# Nanobody side chains against a Rhizobium LprI family protein

The target was a lysozyme inhibitor LprI family protein from Rhizobium.

Target sequence: MDKSDGSNAAWGGCGQQWLKREDDKLNATWKKVFEQATGQTKTDLLAEQRLWNTYKEGSCQLYANGDWGAERAVLDYVSCRAGVIDKRITDLESYGELFKGN

Starting nanobody, numbered sequentially along the chain: QVQLQESGGGLVQAGGSLRLSCVASGRTSGIRHMVWFRQAPGKERKFVAAISPHSTFLAESVKGRFTISRDNAKNTVHLQMNSLKPEDTAVYYCHSTDDDSGESYWGKGTQVTVSS

Predicted structure:
Amino acid sequence: MDKSDGSNAAWGGCGQQWLKREDDKLNATWKKVFEQATGQTKTDLLAEQRLWNTYKEGSCQLYANGDWGAERAVLDYVSCRAGVIDKRITDLESYGELFKGN
Amino acid sequence: QVQLQESGGGLVQAGGSLRLSCVASGRTSGIRHMVWFRQAPGKERKFVAAISPHSTFLAESVKGRFTISRDNAKNTVHLQMNSLKPEDTAVYYCHSTDDDSGESYWGKGTQVTVSS
């Protein structure tokens, strides 16, 4: 039986690995899109990304705060955070397409 | 406002195959990833596989035997289960959270039974 804390038992350690994979994709996407941006757009995009990182840090904590029971605190938190990262990757990709359309 | 519905479960002999589906309906615009969990009697739910627009991930215990795929046109995710073993016997649940709101959704589950 896995003896990790209850937050990891249902994911078997895979939740953090999946979140890392999503983070790595986000960072790669960010680098590409930021390199394409110029002028005031580049300044505004950087500011937006800094605000988004602050939001990500606070995101999904409601599932882990003790109000939702042990199962949801583990399962729903990881899924929620993956969704936050996925949405940002998609939004950054859309900016990249805009920049390519010159 | 979103419903997730699993299908494709059933009874199969060891070594056989099943294909599970999870269909999302309702306000699905924020439903972009899907996770499969399974729960054997008296056990906790355990992660099986996940798919998003940007990645897939499989639990080590099913790598090489299961694959996960998606049909965006039908809002459907599939779990192809090959080389099934008795230890794969469980209720399989699909799960997602809305990317925009964070709201969590779970299907009611589909039973998979693998006999020796």
């Amino acid at each position: 039986m896995d003896k990790s804390d209850g937050s990891n038992a249902a994911w078997g350690g895979c939740g953090q690995q999946w979140l890392k994979r999503e983070d790595d994709k986000l960072n790669a996407t960010w680098k590409k899109v930021f390199e394409q941006a110029t002028g005031q757009t580049k300044t505004d995009l950087l500011a937006e990304q800094r605000l988004w990182n602050t939001y990500k840090e606070g995101s999904c904590q409601l599932y882990a705060n003790g109000d939702w029971g042990a199962e949801r605190a583990v399962l729903d938190y990881v899924s929620c955070r993956a969704g936050v990262i996925d949405k940002r990757i998609t939004d950054l990709e859309s900016y990249g397409e805009l920049f390519k359309g010159n | 406002q979103v419903q997730l519905q699993e299908s494709g479960g059933g009874l199969v002999q060891a070594g056989g195959s099943l294909r599970l589906s999870c269909v999302a309906s309702g306000r699905t615009s924020g439903i972009r990833h899907m996770v499969w969990f399974r729960q054997a009697p008296g056990k906790e739910r355990k992660f099986v596989a996940a798919i998003s627009p940007h990645s897939t991930f499989l639990a080590e215990s099913v790598k090489g035997r299961f694959t996960i795929s998606r049909d965006n046109a039908k809002n459907t995710v599939h779990l192809q289960m090959n080389s099934l073993k008795p230890e794969d016997t469980a209720v399989y649940y699909c799960h997602s959270t809305d990317d925009d709101s964070g709201e969590s959704y779970w299907g009611k589950g589909t039973q998979v039974t693998v006999s020796s």

All structures and binding outcomes here came from computation, not experiment.

## CDR2 and its neighbours on the target helices

Round 1 introduced S55T, which was predicted to strengthen binding. In the binder's CDR2, Ser55 had hydrogen-bonded to target Trp18 and Glu22 and rested against Arg21. Threonine kept these contacts and added packing against target Glu22, perhaps because its extra methyl group improved the fit. Binder Arg32 also gained bonds to target Asp86 and Thr90. This design became the incumbent.

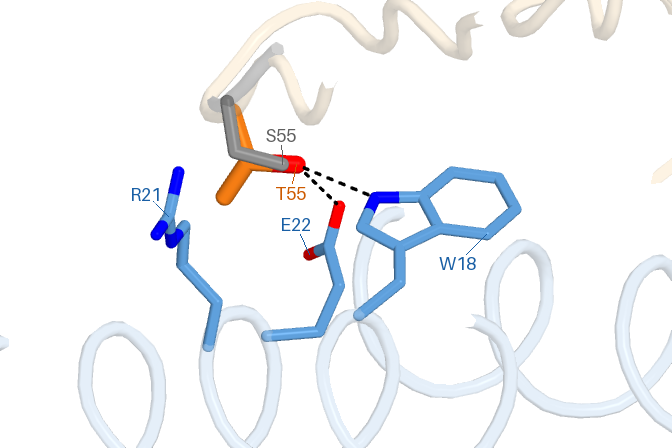
S55T beside target Trp18, Arg21 and Glu22, with the old side chain gray, the new one orange and target residues blue. These views use one predicted model apiece and draw its polar contacts as dashes; the description keeps to bonds found in a majority of the models.

Round 2 combined R32Q, T55I and D99S, and was predicted to be very harmful. Binder Gln32 lost the bonds to target Asp86 and Thr90, while Ile55, lacking a hydroxyl, lost those to target Trp18 and Glu22. Binder Ser99 packed much as aspartate had. No single substitution could be blamed.

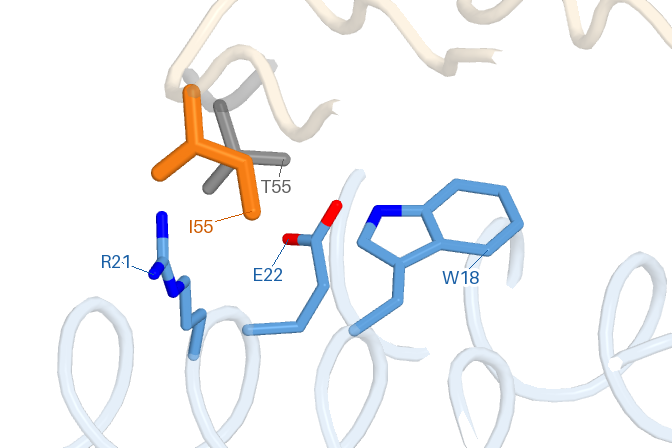
T55I with target Trp18, Arg21 and Glu22.

In round 3, V35L, H54R and H95K were predicted to weaken binding greatly. Binder Val35 had packed against target Trp11 and Trp18, His54 had bonded to target Asp86 and Glu93, and His95 to target Ser79. The variant could not be placed reliably on the target, so no new contacts could explain the result.

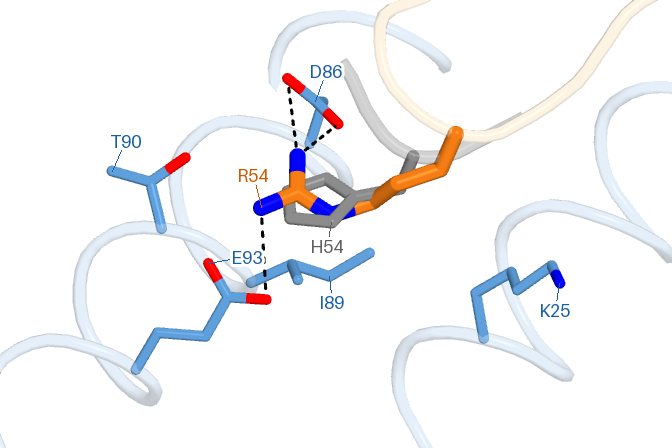
H54R with target Lys25, Asp86, Ile89, Thr90 and Glu93.

Round 4 tested H33N in CDR1, which was predicted to be harmless. Asparagine still lay against target Trp18 but lacked histidine's hydrogen bonds to target Ser79, suggesting that these were dispensable. With nothing gained, the incumbent kept His33.

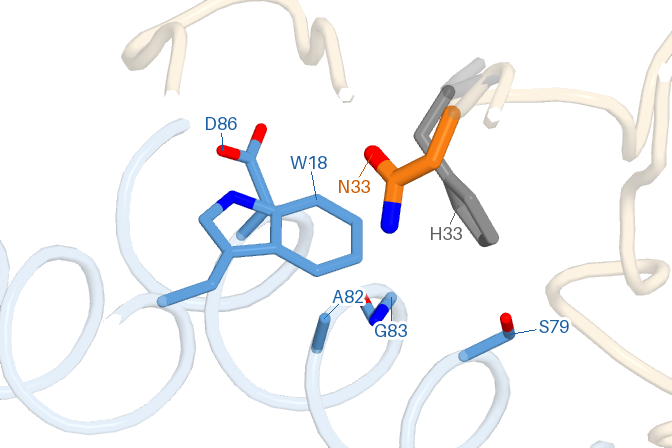
H33N near target Trp18, Ser79 and Asp86.

D99L, in round 5, was also predicted to be harmless and was not retained. At this CDR3 position, leucine packed against target Gly83 and Lys87 just as aspartate had, so the negative charge seemed unnecessary. Binder Thr97 lost its hydrogen bonds to the target backbone without evident cost.

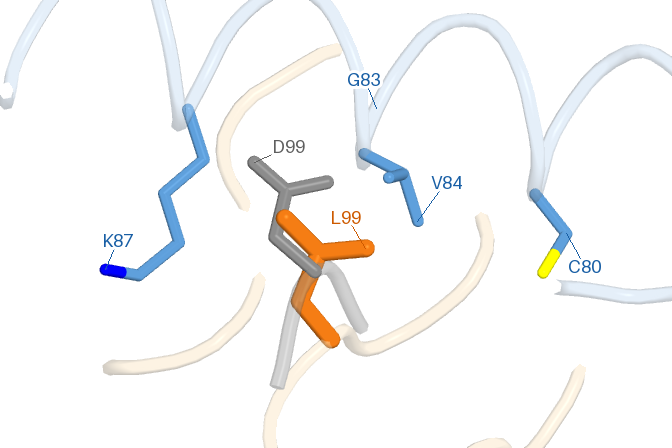
D99L beside target Cys80, Gly83, Val84 and Lys87.

Round 6 paired S52K with T55Q and was predicted to weaken binding sharply. Binder Lys52 replaced serine's hydrogen bonds to target Glu22 and Asp86 with salt bridges, but Gln55 only grazed target Arg21, and binder Arg32 lost its bonds. The longer side chains may have fitted poorly despite the complementary charge.

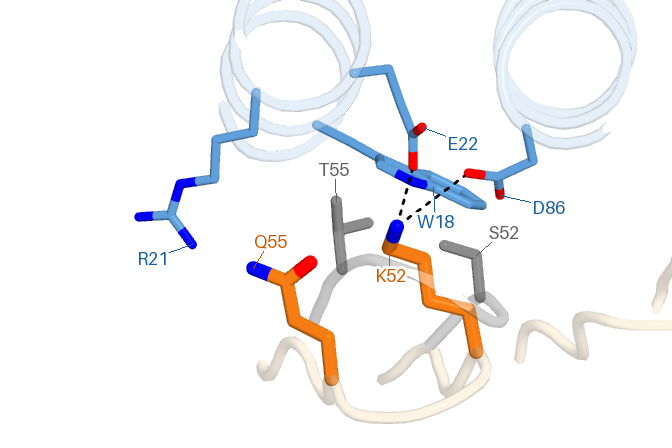
S52K and T55Q among target Trp18, Arg21, Glu22 and Asp86.

In round 7, P53V, T55G and F57L were together predicted to be harmful. Binder Val53 scarcely reached target Asp86, where proline had packed, and Gly55 made no lasting contact. Binder Leu57 still covered target Cys14, Gln17 and Trp18 but no longer Arg21. Thinner contact across CDR2 was a plausible cause.

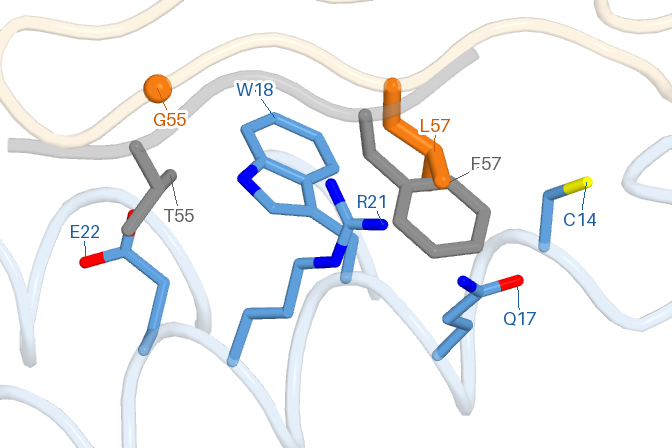
F57L and T55G with target Cys14, Gln17, Trp18, Arg21 and Glu22.

## CDR3 and the surface around target Asp76

Round 8 made the single substitution T97S, which was predicted to weaken binding. Binder Thr97 had packed against target Ser79 and Cys80 and hydrogen-bonded to their backbone, whereas serine kept only the packing. Those bonds had vanished harmlessly in round 5, so the missing methyl group may have mattered more.

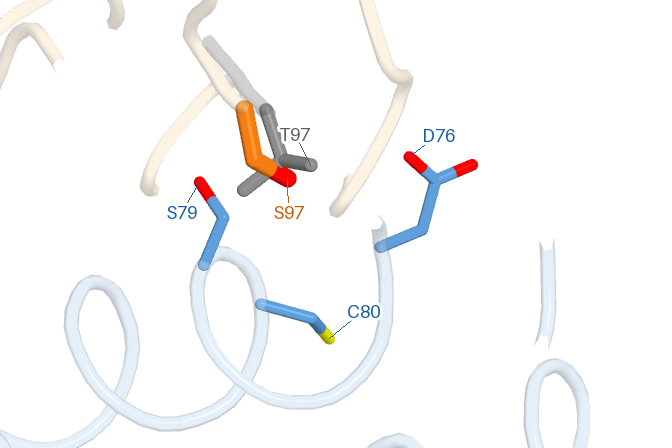
T97S beside target Asp76, Ser79 and Cys80.

Round 9 joined T97F to D99L, and the pair was predicted to be helpful. Binder Phe97 gave up the backbone bonds but extended its packing to target Tyr63 and Asp76, while Leu99 stayed against target Gly83 and Lys87. Since D99L alone had been neutral, broader packing at position 97 probably supplied the gain. Both substitutions entered the incumbent.

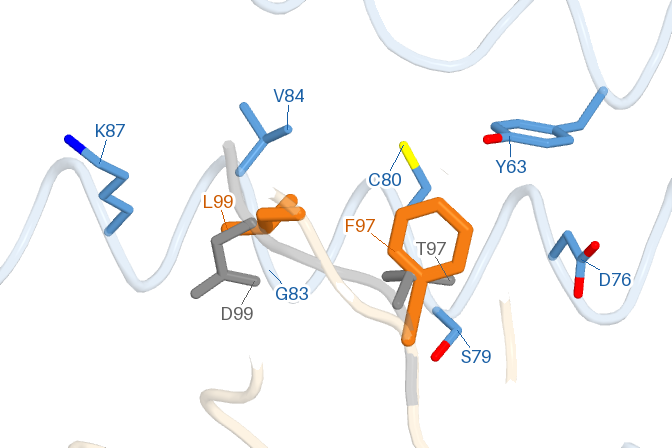
T97F and D99L with target Tyr63, Asp76, Ser79, Cys80, Gly83 and Lys87.

In round 10, H95R, F97L and G102A were predicted to strengthen binding. Binder Arg95 exchanged histidine's hydrogen bond to target Ser79 for salt bridges to Glu71 and Asp76 and packing against Leu75, although it approached the target's positive Arg72. Binder Leu97 kept phenylalanine's partners, and the backbone bond at position 102 moved from target Tyr63 to Arg72. Arginine plausibly suited the two acids, but its share was not isolated. All three were carried forward.

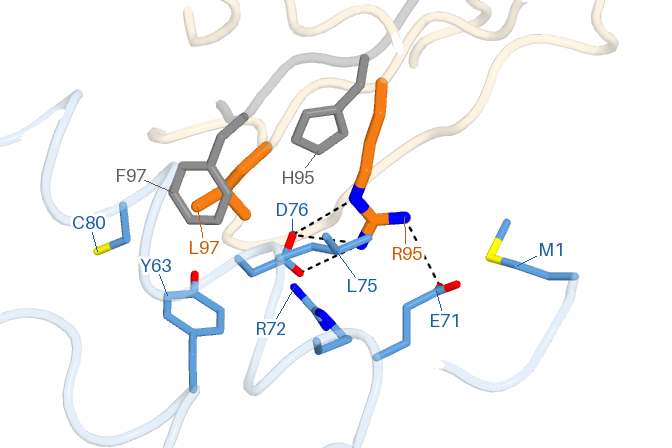
F97L and H95R among target Tyr63, Glu71, Arg72, Leu75, Asp76 and Cys80.

Round 11 tried T55S with R95K and was predicted to be harmful. Binder Ser55 retained threonine's contacts this time, while Lys95 bridged to target Asp76 but not Glu71. Lysine's single amino group may have spanned the acids less well than arginine's broad guanidinium, though serine had also been the poorer residue in round 1.

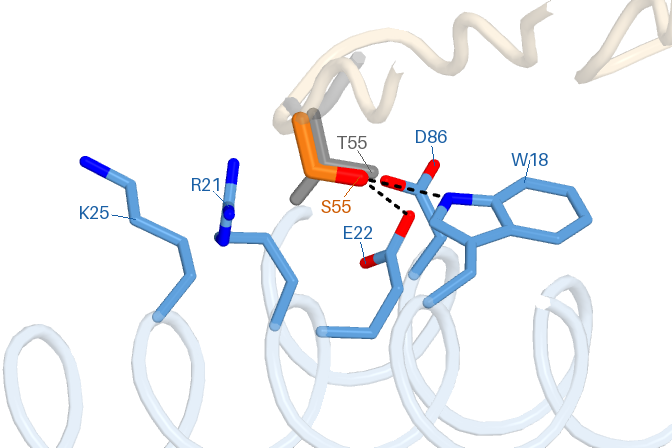
T55S near target Trp18, Arg21, Glu22 and Lys25.

## The face spanning target Trp18 and Asp86

T55Y and F57G, in round 12, were predicted to be very harmful. Binder Tyr55 bonded to the backbone of target Cys14 and packed against Gln17, Trp18 and Arg21, but lost threonine's hydrogen bonds. Binder Gly57 hardly met the target, and Val35 and Phe37 lost contact with target Trp18 and Trp11, respectively. The new ring apparently could not replace the one removed.

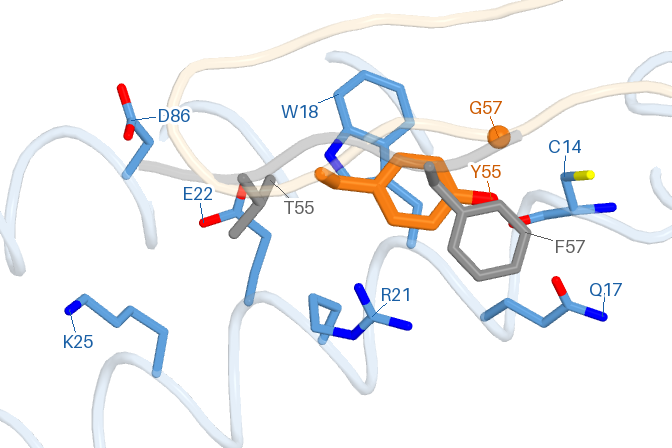
T55Y and F57G with target Cys14, Gln17, Trp18, Arg21 and Glu22.

Round 13 brought H54F, T55L and R95V, which were predicted to weaken binding severely. Binder Phe54 and Leu55 preserved most of the packing, but the former lost hydrogen bonds to target Asp86 and Glu93, and the latter to target Trp18 and Glu22. Binder Val95 had no stable partner. Nonpolar groups probably served these acidic sites poorly.

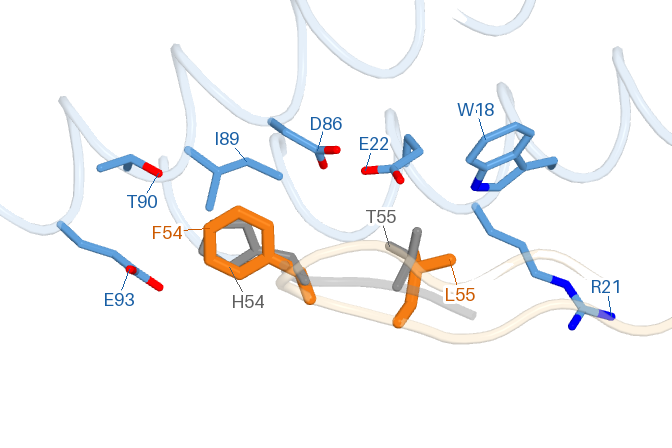
H54F and T55L among target Trp18, Glu22, Asp86 and Glu93.

In round 14, R32V, F57H and L99P were predicted to be strongly harmful. Binder Val32 lost arginine's contacts with target Asp86, Lys87 and Thr90, and Pro99 lost the packing against target Gly83. Binder His57 kept phenylalanine's partners and added a hydrogen bond to target Gln17. Proline's rigidity or histidine's polarity might have contributed, but the effects were not separable.

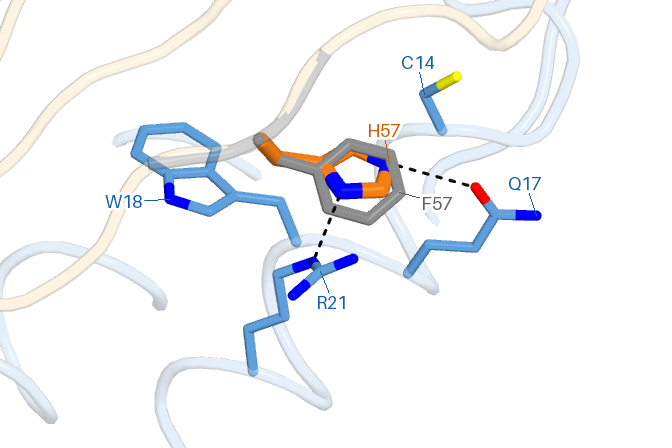
F57H beside target Cys14, Gln17, Trp18 and Arg21.

Round 15 tested R32I alone, and it was predicted to be harmless. Isoleucine gave up the salt bridge to target Asp86 and the hydrogen bond to Thr90, and lay against target Gly83 and Lys87. Binder Leu99 also regained contact with target Lys87, so packing may have offset the polar losses. The incumbent kept Arg32.

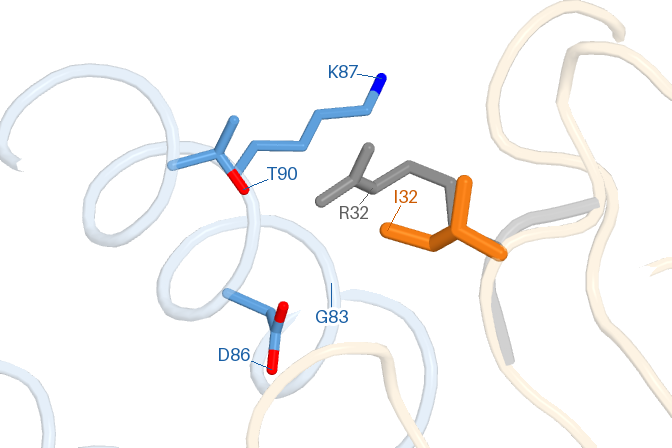
R32I with target Gly83, Asp86, Lys87 and Thr90.

Round 16 combined H54S, T56Q and R95V, and was predicted to weaken binding greatly. Binder Ser54 still bonded to target Asp86 but no longer reached Lys25, Thr90 or Glu93. Binder Gln56 preserved the backbone bond to target Arg21. Binder Val95 lost both salt bridges, and Trp106 lost its hold on target Glu71. Shorter side chains at positions 54 and 95 were the likely cause.

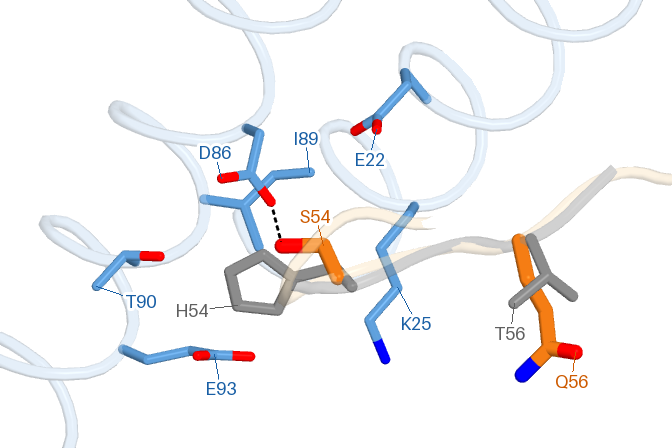
H54S and T56Q with target Lys25, Asp86, Ile89, Thr90 and Glu93.

In round 17, R32K and T55D were predicted to be very harmful. Binder Lys32 kept its charge but no persistent contact. Binder Asp55 formed a salt bridge with target Arg21 while losing the hydrogen bonds to Trp18 and Glu22, and binder Ser52 lost its bond to target Asp86. A carboxylate near target Glu22 may have been unfavourable.

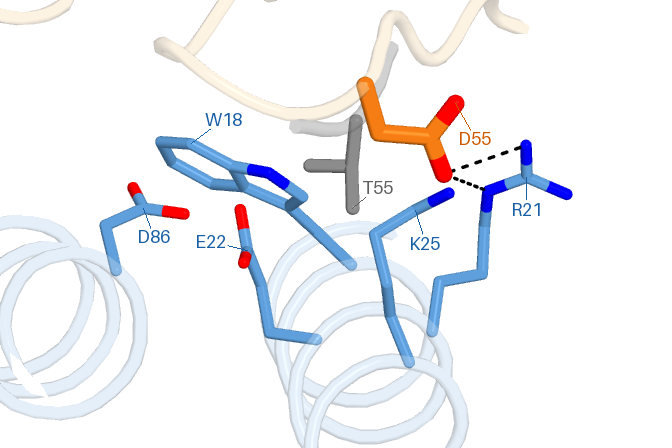
T55D near target Trp18, Arg21, Glu22 and Lys25.

## The whole interface

The best design was the incumbent from round 10, which differed from the start by S55T, H95R, T97L, D99L and G102A and was predicted to bind far more strongly.

Final nanobody: QVQLQESGGGLVQAGGSLRLSCVASGRTSGIRHMVWFRQAPGKERKFVAAISPHTTFLAESVKGRFTISRDNAKNTVHLQMNSLKPEDTAVYYCRSLDLDSAESYWGKGTQVTVSS

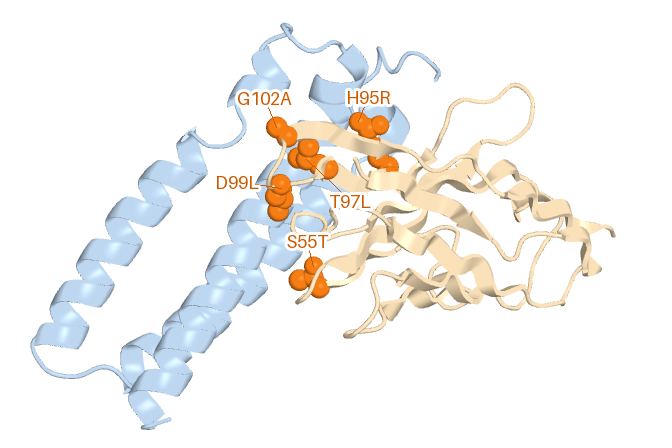
The final complex, with the target pale blue, the binder pale orange and the side chains that differ from the start as orange spheres.

The predictions favoured a binder that covered target Trp11 and Trp18 with nonpolar side chains, here Val35, Phe37, Phe47, Ala50 and Phe57, and met the target's acids with hydrogen-bond donors. In CDR2, that meant small hydroxyl residues at 52 and 55, preferably threonine at 55, and histidine at 54 between target Asp86 and Glu93. In CDR3, they favoured arginine at 95, spanning target Glu71 and Asp76, and leucine or phenylalanine at 97, reaching target Tyr63. Binder positions 32, 33 and 99 each tolerated a change of chemistry.

The predictions argued against shrinking position 97 to serine. They also disfavoured designs with bulky, acidic or absent side chains at 55, lysine at 52, or replacements for the binder's His54, Phe57 and Arg95, although those lessons came from combined substitutions and were less certain for any single position.